Substitutions in a minibinder against an archaeal nucleotidyltransferase domain

The target is the polymerase beta nucleotidyltransferase domain-containing protein from a Thermoprotei archaeon.

Target sequence: MFREIGKAHYIPPEEKKKIVEKIRRVLSTEENIVFATIFGGFLENRAVHDIDIAVYLAKITDFLEDQLWAQKLSQKLSKTIKLPVDIIILNYAPLWLTYRALKNKIILVDKNPILRTQLYLTAIDNKTIATIHSTPHKKNPKHQSNSTHTA

Starting minibinder: MSKIEQVLESFIEAGKIALFLYNLKRTGLWERLDVERGARIARAHSPRAYRAFKRAAALVNSPDFEEFVERNN

Co-folded model of the target and the binder:
């Protein structure tokens, strides 16, 4: 909804390949990245407003420091490929976002495919559990609560 | 200038402000945000950034916050 602005760019498949390789080259200097993916609209056959990149870090320090690092990296990438880039740090992301980032993706960096797969499976399990998790137990018939308990 | 304010100033695209604020809440850092100063920084960036910031701040203690962030990311 908020992305209904007229800055979408159609990018032919050959140019998308070049963009991916440029991103890989920039990310190759980042030793703290365990894996990284492109996800979202860049993968689809339609105009692109921006590029969403997910990264998973080997070591986290502090959310704000890591977020500032991500913002600086996104600025560097945006200048290189001339499109807005958003970087999501999966170490801090909610599992529904991790699911989106790992379900349909282009892999940019993958130093630990087992970890990446395990994280994806965790995100799937969370999605299933969140939708089917039952309500709290109720006593049958009527629940009589004593407001006072002693051990 | 606080580190939270530095991150806000560094945003290239307004669409991720809501996610950032959601993560501030999730990590227990929300109380360190000066909401008035953050709003001014978002406004200086763009009208869209300002609206995103205000909507997220208004929802921060609402059960609807996560759904709002999810729909906008």
């Amino acid at each position: 909804m908020f992305r209904e602005i007229g800055k979408a760019h159609y990018i032919p498949p050959e140019e998308k390949k070049k963009i991916v390789e440029k991103i890989r080259r920039v990310l190759s200097t980042e030793e703290n990245i365990v894996f990284a993916t492109i996800f979202g609209g860049f993968l689809e056959n339609r105009a692109v407003h921006d590029i969403d990149i997910a990264v998973y870090l080997a070591k986290i320090t502090d959310f704000l420091e890591d977020q500032l690092w991500a913002q600086k990296l996104s600025q560097k990438l945006s200048k290189t490929i001339k499109l807005p880039v958003d970087i999501i740090i999966l170490n801090y992301a909610p599992l529904w976002l991790t699911y989106r980032a790992l379900k349909n993706k282009i892999i940019l960096v993958d130093k630990n495919p087992i970890l990446r797969t395990q994280l994806y499976l965790t995100a799937i399990d969370n999605k299933t559990i969140a939708t089917i998790h039952s309500t709290p137990h109720k006593k049958n018939p009527k629940h009589q609560s004593n407001s006072t308990h002693t051990a | 200038m606080s580190k939270i304010e530095q991150v806000l100033e560094s945003f290239i695209e307004a669409g991720k402000i809501a996610l950032f604020l959601y993560n501030l809440k999730r990590t227990g850092l929300w109380e360190r945000l000066d909401v008035e100063r953050g709003a001014r920084i978002a406004r200086a960036h763009s009208p869209r950034a300002y609206r995103a910031f205000k909507r997220a701040a208004a929802l921060v203690n609402s059960p609807d916050f996560e759904e709002f962030v999810e729909r906008n990311n």

All structures and binding outcomes here are predicted by a model, and none is measured.

What does F20Y do in the binder's second helix? By the model, the variant is far less likely to bind than the starting design. F20 nestles against the target's F63, L64 and Q67, but with tyrosine no reliable complex emerges. The added hydroxyl probably finds too little room, or no partner, in this largely nonpolar spot.

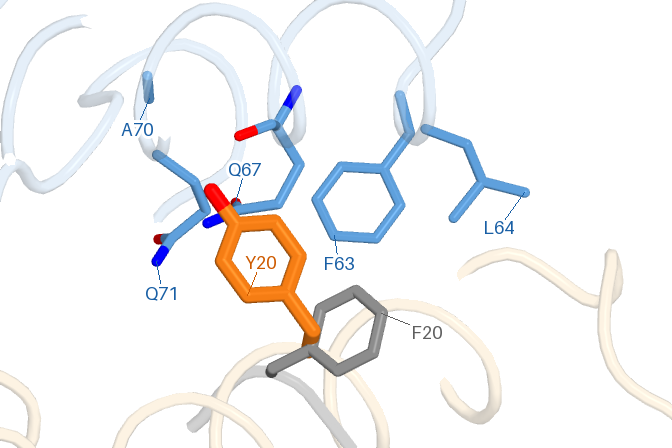
F20Y overlaid on the earlier pose near the target's F63, L64 and Q67, with the old side chain gray, the new one orange and target residues blue. Here and below, any dashes link polar atoms that lie close in one sampled model; only those that persist from model to model count as bonds in the text.

How does V7K fare in the first helix? The model rates binding far less likely. V7 lies against the target's Q67 and L68, whereas the lysine variant cannot be placed with confidence. A long, charged side chain seems a poor replacement for a compact hydrophobic one here.

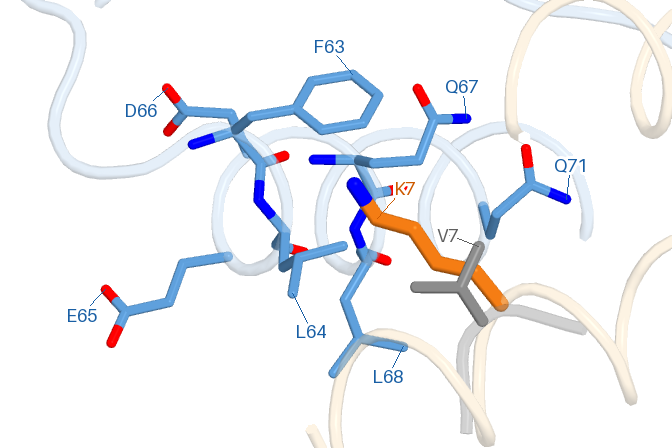
V7K overlaid on the earlier pose beside the target's L64, Q67 and L68.

What about N23S, in the second helix? The predicted likelihood of binding stays about the same, so the starting design remains the current lead. Asparagine and serine both touch the target's F63, suggesting that a small polar side chain suffices and the amide is dispensable.

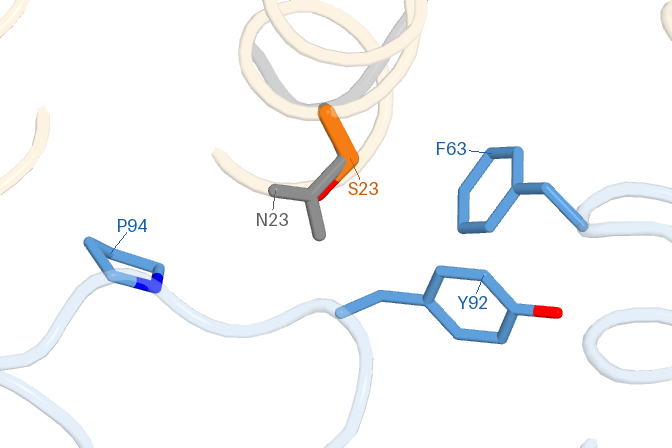
N23S with the target's F63, Y92 and P94.

What happens when K3W in the first helix is paired with E70D in the fifth? Binding becomes far less likely, by the model. K3 rests on the target's L64 and forms a salt bridge with its E65, while E70 meets the target's W96 and R100. The variant has no dependable pose. Tryptophan's bulk or aspartate's shorter reach could be responsible, and this trial cannot separate them.

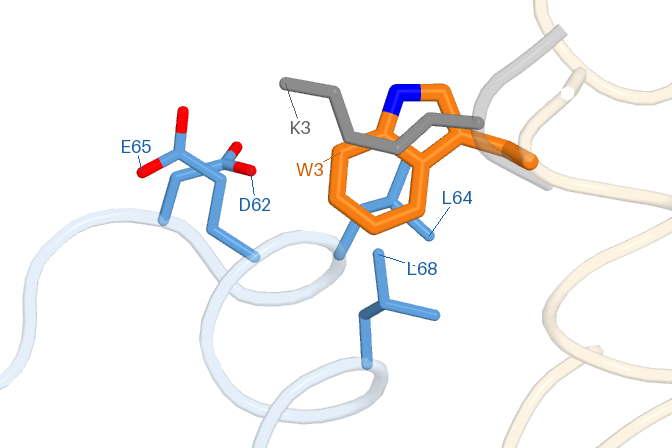
K3W overlaid on the earlier pose near the target's L64, E65 and L68.

How does the second helix respond to F20H? The model finds this variant far less likely to bind. The phenylalanine's fit against the target's F63, L64 and Q67 gives way to an uncertain pose. Histidine and tyrosine both bring polar atoms to the ring, so this site appears to prefer a purely hydrophobic one.

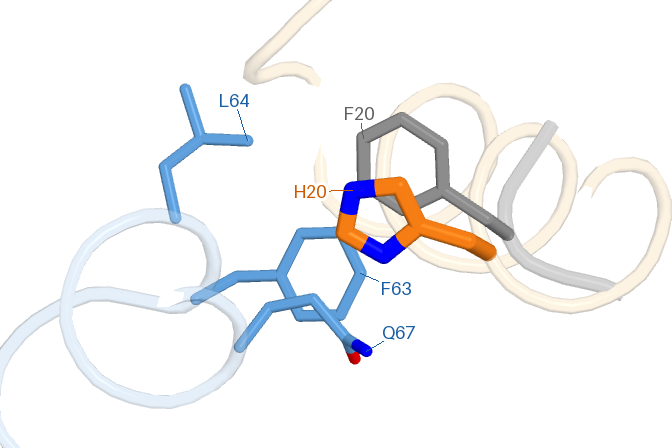
F20H overlaid on the earlier pose near the target's F63, L64 and Q67.

What comes of V7Y in the first helix together with T27I in the second? Predicted binding is far less likely. V7 touches the target's Q67 and L68, and T27 its F63, but the variant settles into no convincing arrangement. Tyrosine, like lysine, may be too large for position 7, although T27I could equally be at fault.

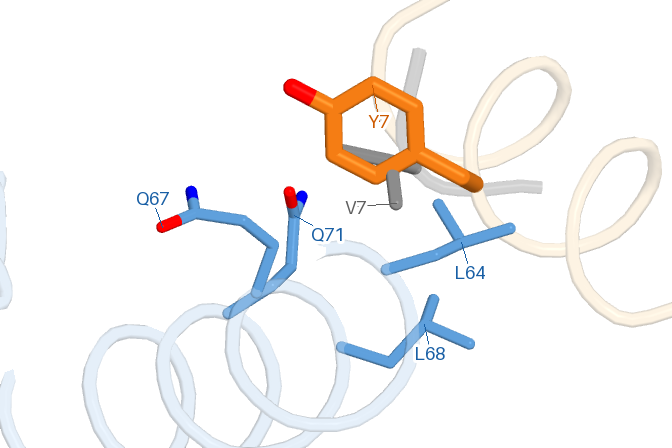
V7Y with the target's L64, Q67, L68 and Q71.

What does Y50D do in the fourth helix? The design is more likely to bind, by the model, and becomes the current lead. Neither tyrosine nor aspartate makes lasting contact with the target. Elsewhere, the binder's I12 now reaches the target's P84, but the contacts offer no direct explanation, and the effect may work through the binder's own fold or charge.

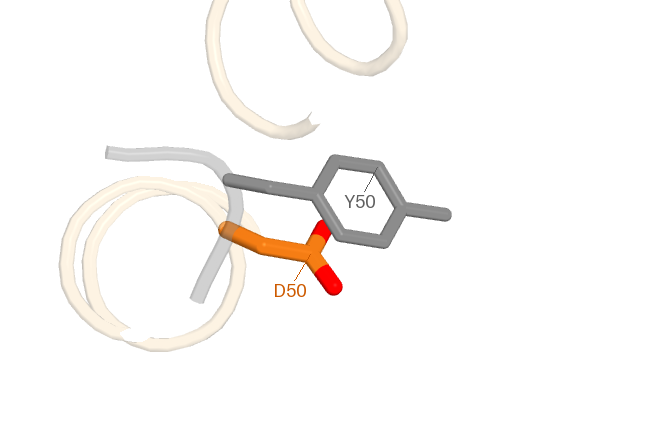
Y50D, with no target residue near enough to be drawn.

With Y50D in place, what follows from K3E in the first helix? The model judges binding more likely, and this substitution joins the current lead. Lysine touches the target's L64, E65 and L68, with a salt bridge to E65, whereas glutamate keeps only L68.

The rest of the helix changes its contacts too. The binder's V7 gains the target's L64, F11 trades the target's Q71 for F63 and Q67, and I12 leaves the target's S74 and P84. Better hydrophobic packing may therefore matter more than the lost salt bridge.

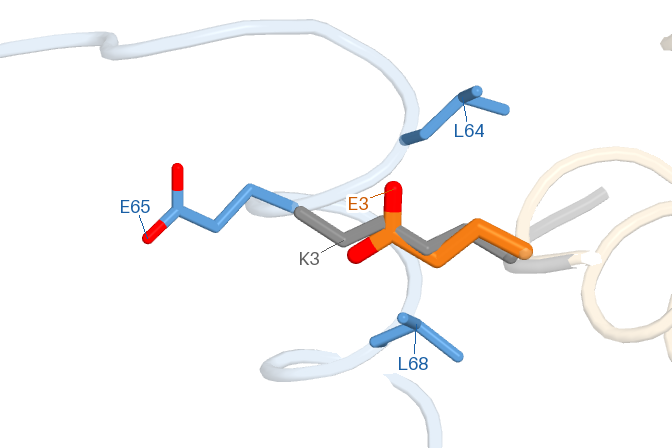
K3E beside the target's L64, E65 and L68.

How does E13R fare at the end of the first helix? The variant is about as likely to bind, by the model, and is not kept. In the current lead, E13 has no persistent partner on the target. Arginine reaches the target's M1, but touching the tip of the chain apparently adds little.

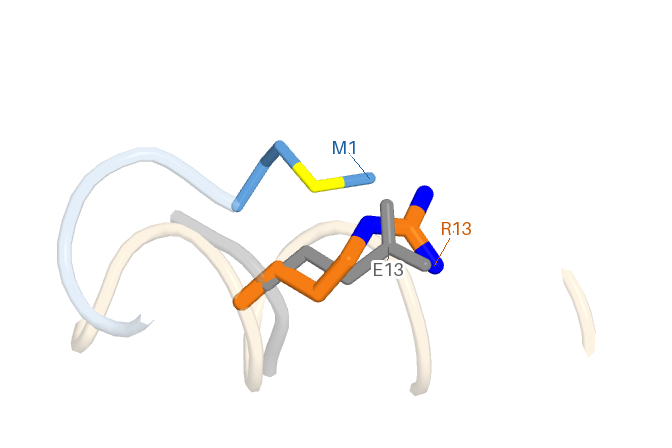
E13R with the target's M1.

What happens with K16R, in the loop after the first helix, plus N73T at the binder's C-terminus? The predicted chance of binding rises, and both substitutions enter the current lead. Arginine preserves lysine's salt bridges with the target's D52 and D86 and its contact with I88. Where asparagine only grazes the target's W96 and R100, threonine sits against W96 and makes a backbone hydrogen bond with R100.

The binder's E66 also gains a hydrogen bond to the target's W96, while R26 loses its bonds to the target's backbone at Y92 and A93. Closer contact around W96 is a plausible reason for the gain, but neither substitution can be credited alone.

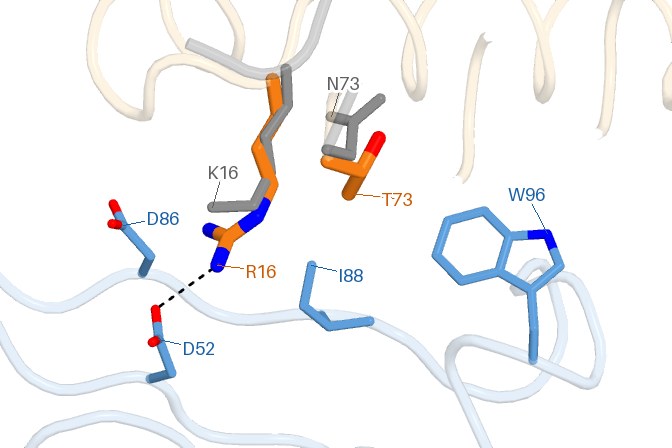
K16R and N73T with the target's D52, D86, I88 and W96.

What if E3K and E13R are made together in the first helix? The model sees about the same likelihood of binding, and the current lead stands. Lysine keeps the contact with the target's L68 and restores the salt bridge with its E65, while position 13 has no stable contact either way. The earlier advantage of glutamate at position 3 thus seems to depend on the surrounding sequence.

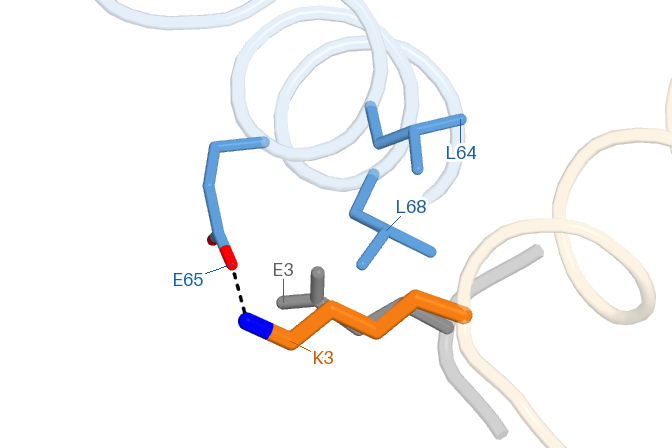
E3K near the target's L64, E65 and L68.

How does S10K in the first helix combine with E70D in the fifth? This pair is less likely to bind, by the model. Serine and lysine both touch the target's Q71. Aspartate stays against the target's W96 but exchanges a backbone hydrogen bond with R100 for a salt bridge. The binder's R26 regains a bond to the target's A93 backbone, while E66 loses hold of the target's W96. Loosening there may contribute, though the cost cannot be assigned to either substitution.

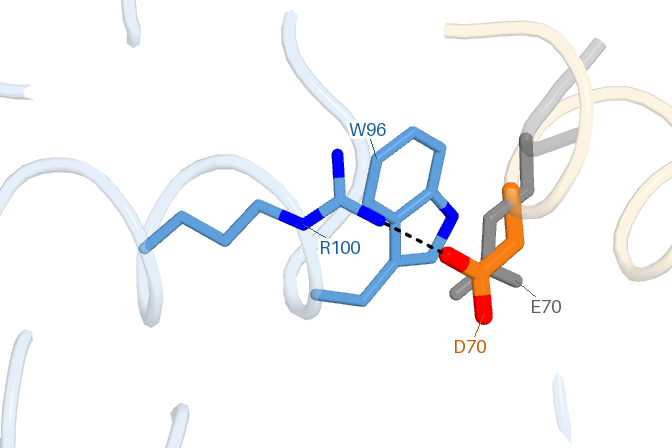
E70D with the target's W96 and R100.

What does N23I do in the second helix? The model makes binding far less likely. Isoleucine still touches the target's F63, as asparagine does, but the binder shifts, so that T27 leaves the target's F63 and E66 leaves its W96. Since serine is tolerated, the branched, hydrophobic side chain probably fits poorly and pushes the helix out of position.

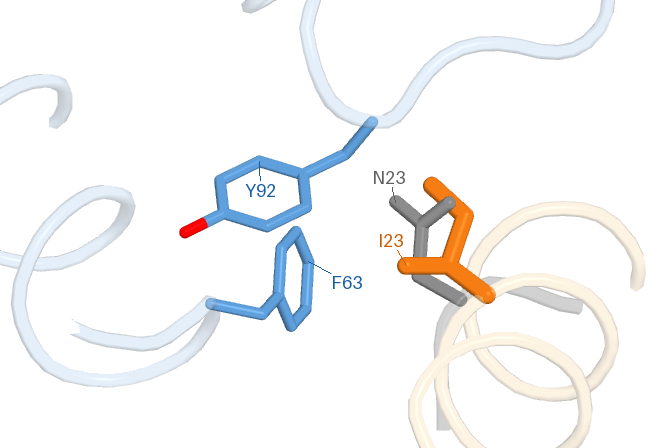
N23I beside the target's F63 and Y92.

And E3K in the first helix with E66D in the fifth? By the model, the chance of binding is essentially unchanged, and neither is adopted. Lysine adds the target's L64 and a salt bridge with E65 to the existing L68 contact. The shorter aspartate loses glutamate's hydrogen bond to the target's W96 and only brushes the ring. The binder's R26 and R48 also pick up the target's A93 backbone and F2, respectively. Either the bond to W96 is dispensable or these gains offset its loss.

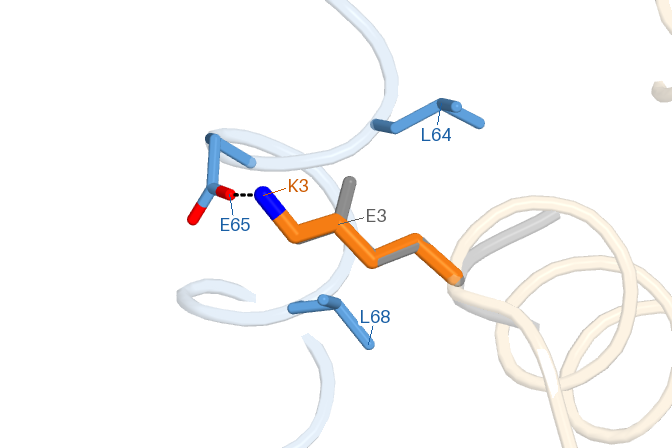
E3K alongside the target's L64, E65 and L68.

How does the second helix take T27R? The variant is far less likely to bind in the model's estimate. T27 tucks against the target's F63 and Y92, and with arginine the model finds no trustworthy placement. A long, charged side chain probably cannot fit the space beside those rings.

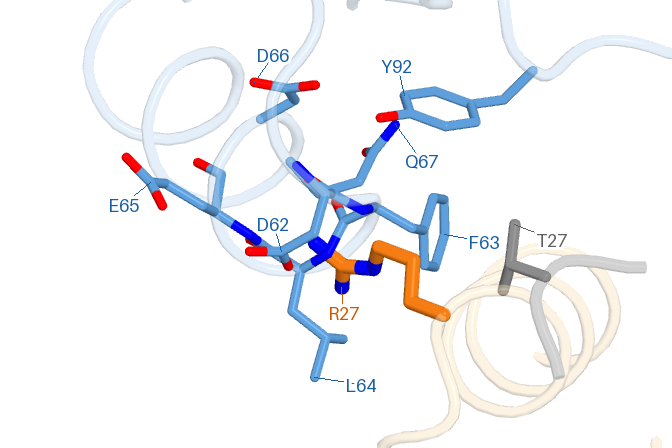
T27R overlaid on the earlier pose near the target's F63 and Y92.

What results from L19F and N23H, both in the second helix? Predicted binding is much less likely. Leucine touches the target's P94 and L97, while phenylalanine keeps only L97. Histidine retains the target's F63, reaches Y92 and hydrogen-bonds to its backbone. However, the binder's F11 loses the target's F63, T27 loses its Y92, and E3 approaches the like-charged D62 of the target. The larger rings may disturb the fit despite the new bond, though their separate effects are unknown.

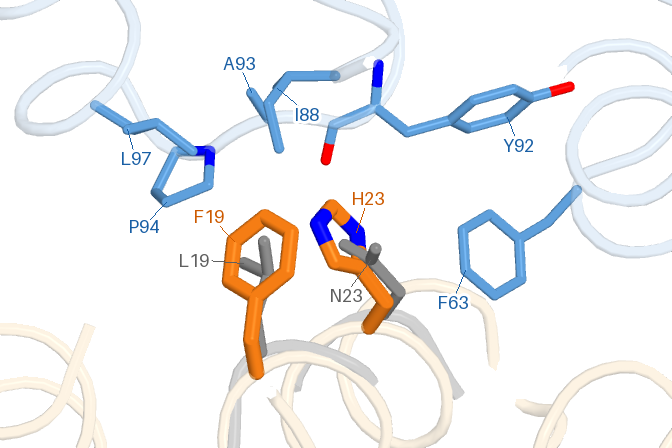
L19F and N23H with the target's F63, Y92, P94 and L97.

The best design overall carries K3E, K16R, Y50D and N73T. By the model, it is far more likely to bind than the starting design, and its interface is predicted with confidence.

Final minibinder: MSEIEQVLESFIEAGRIALFLYNLKRTGLWERLDVERGARIARAHSPRADRAFKRAAALVNSPDFEEFVERNT

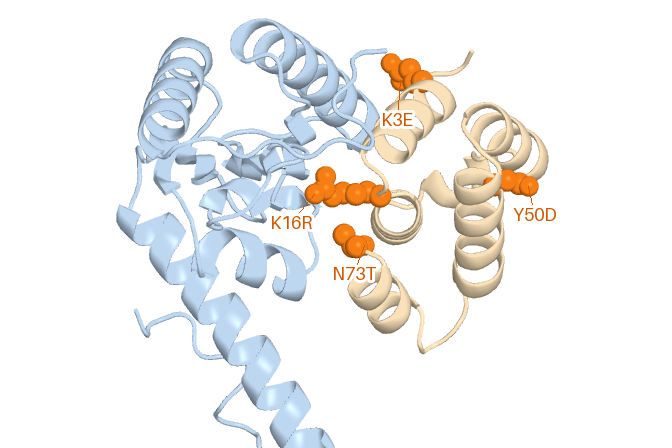
The final complex, with the target pale blue, the binder pale orange and side chains that differ from the start as orange spheres.

The predictions favor a binder that closely covers the target's F63, L64, Q67 and L68. The binder's I4, V7, F11, F20, L24, T27 and L29 do much of this work. Position 20 appears to need a nonpolar ring, positions 7 and 27 compact side chains, and position 23 a small polar one such as asparagine or serine. Nearby, the binder's L19 and Y22 cover the target's P94, with L19 also reaching L97.

The favored design also places a positive side chain at position 16 against the target's D52 and D86, and gathers E66, V69, E70 and T73 around the target's W96, with the last two bonding to R100. Positions 3 and 13 can tolerate either charge, and aspartate is preferred to tyrosine at position 50, away from the interface. The predictions argue against polar rings at position 20, long charged side chains at 7 and 27, and added bulk at 23, and they give little reason to trade a close fit for an extra salt bridge or hydrogen bond.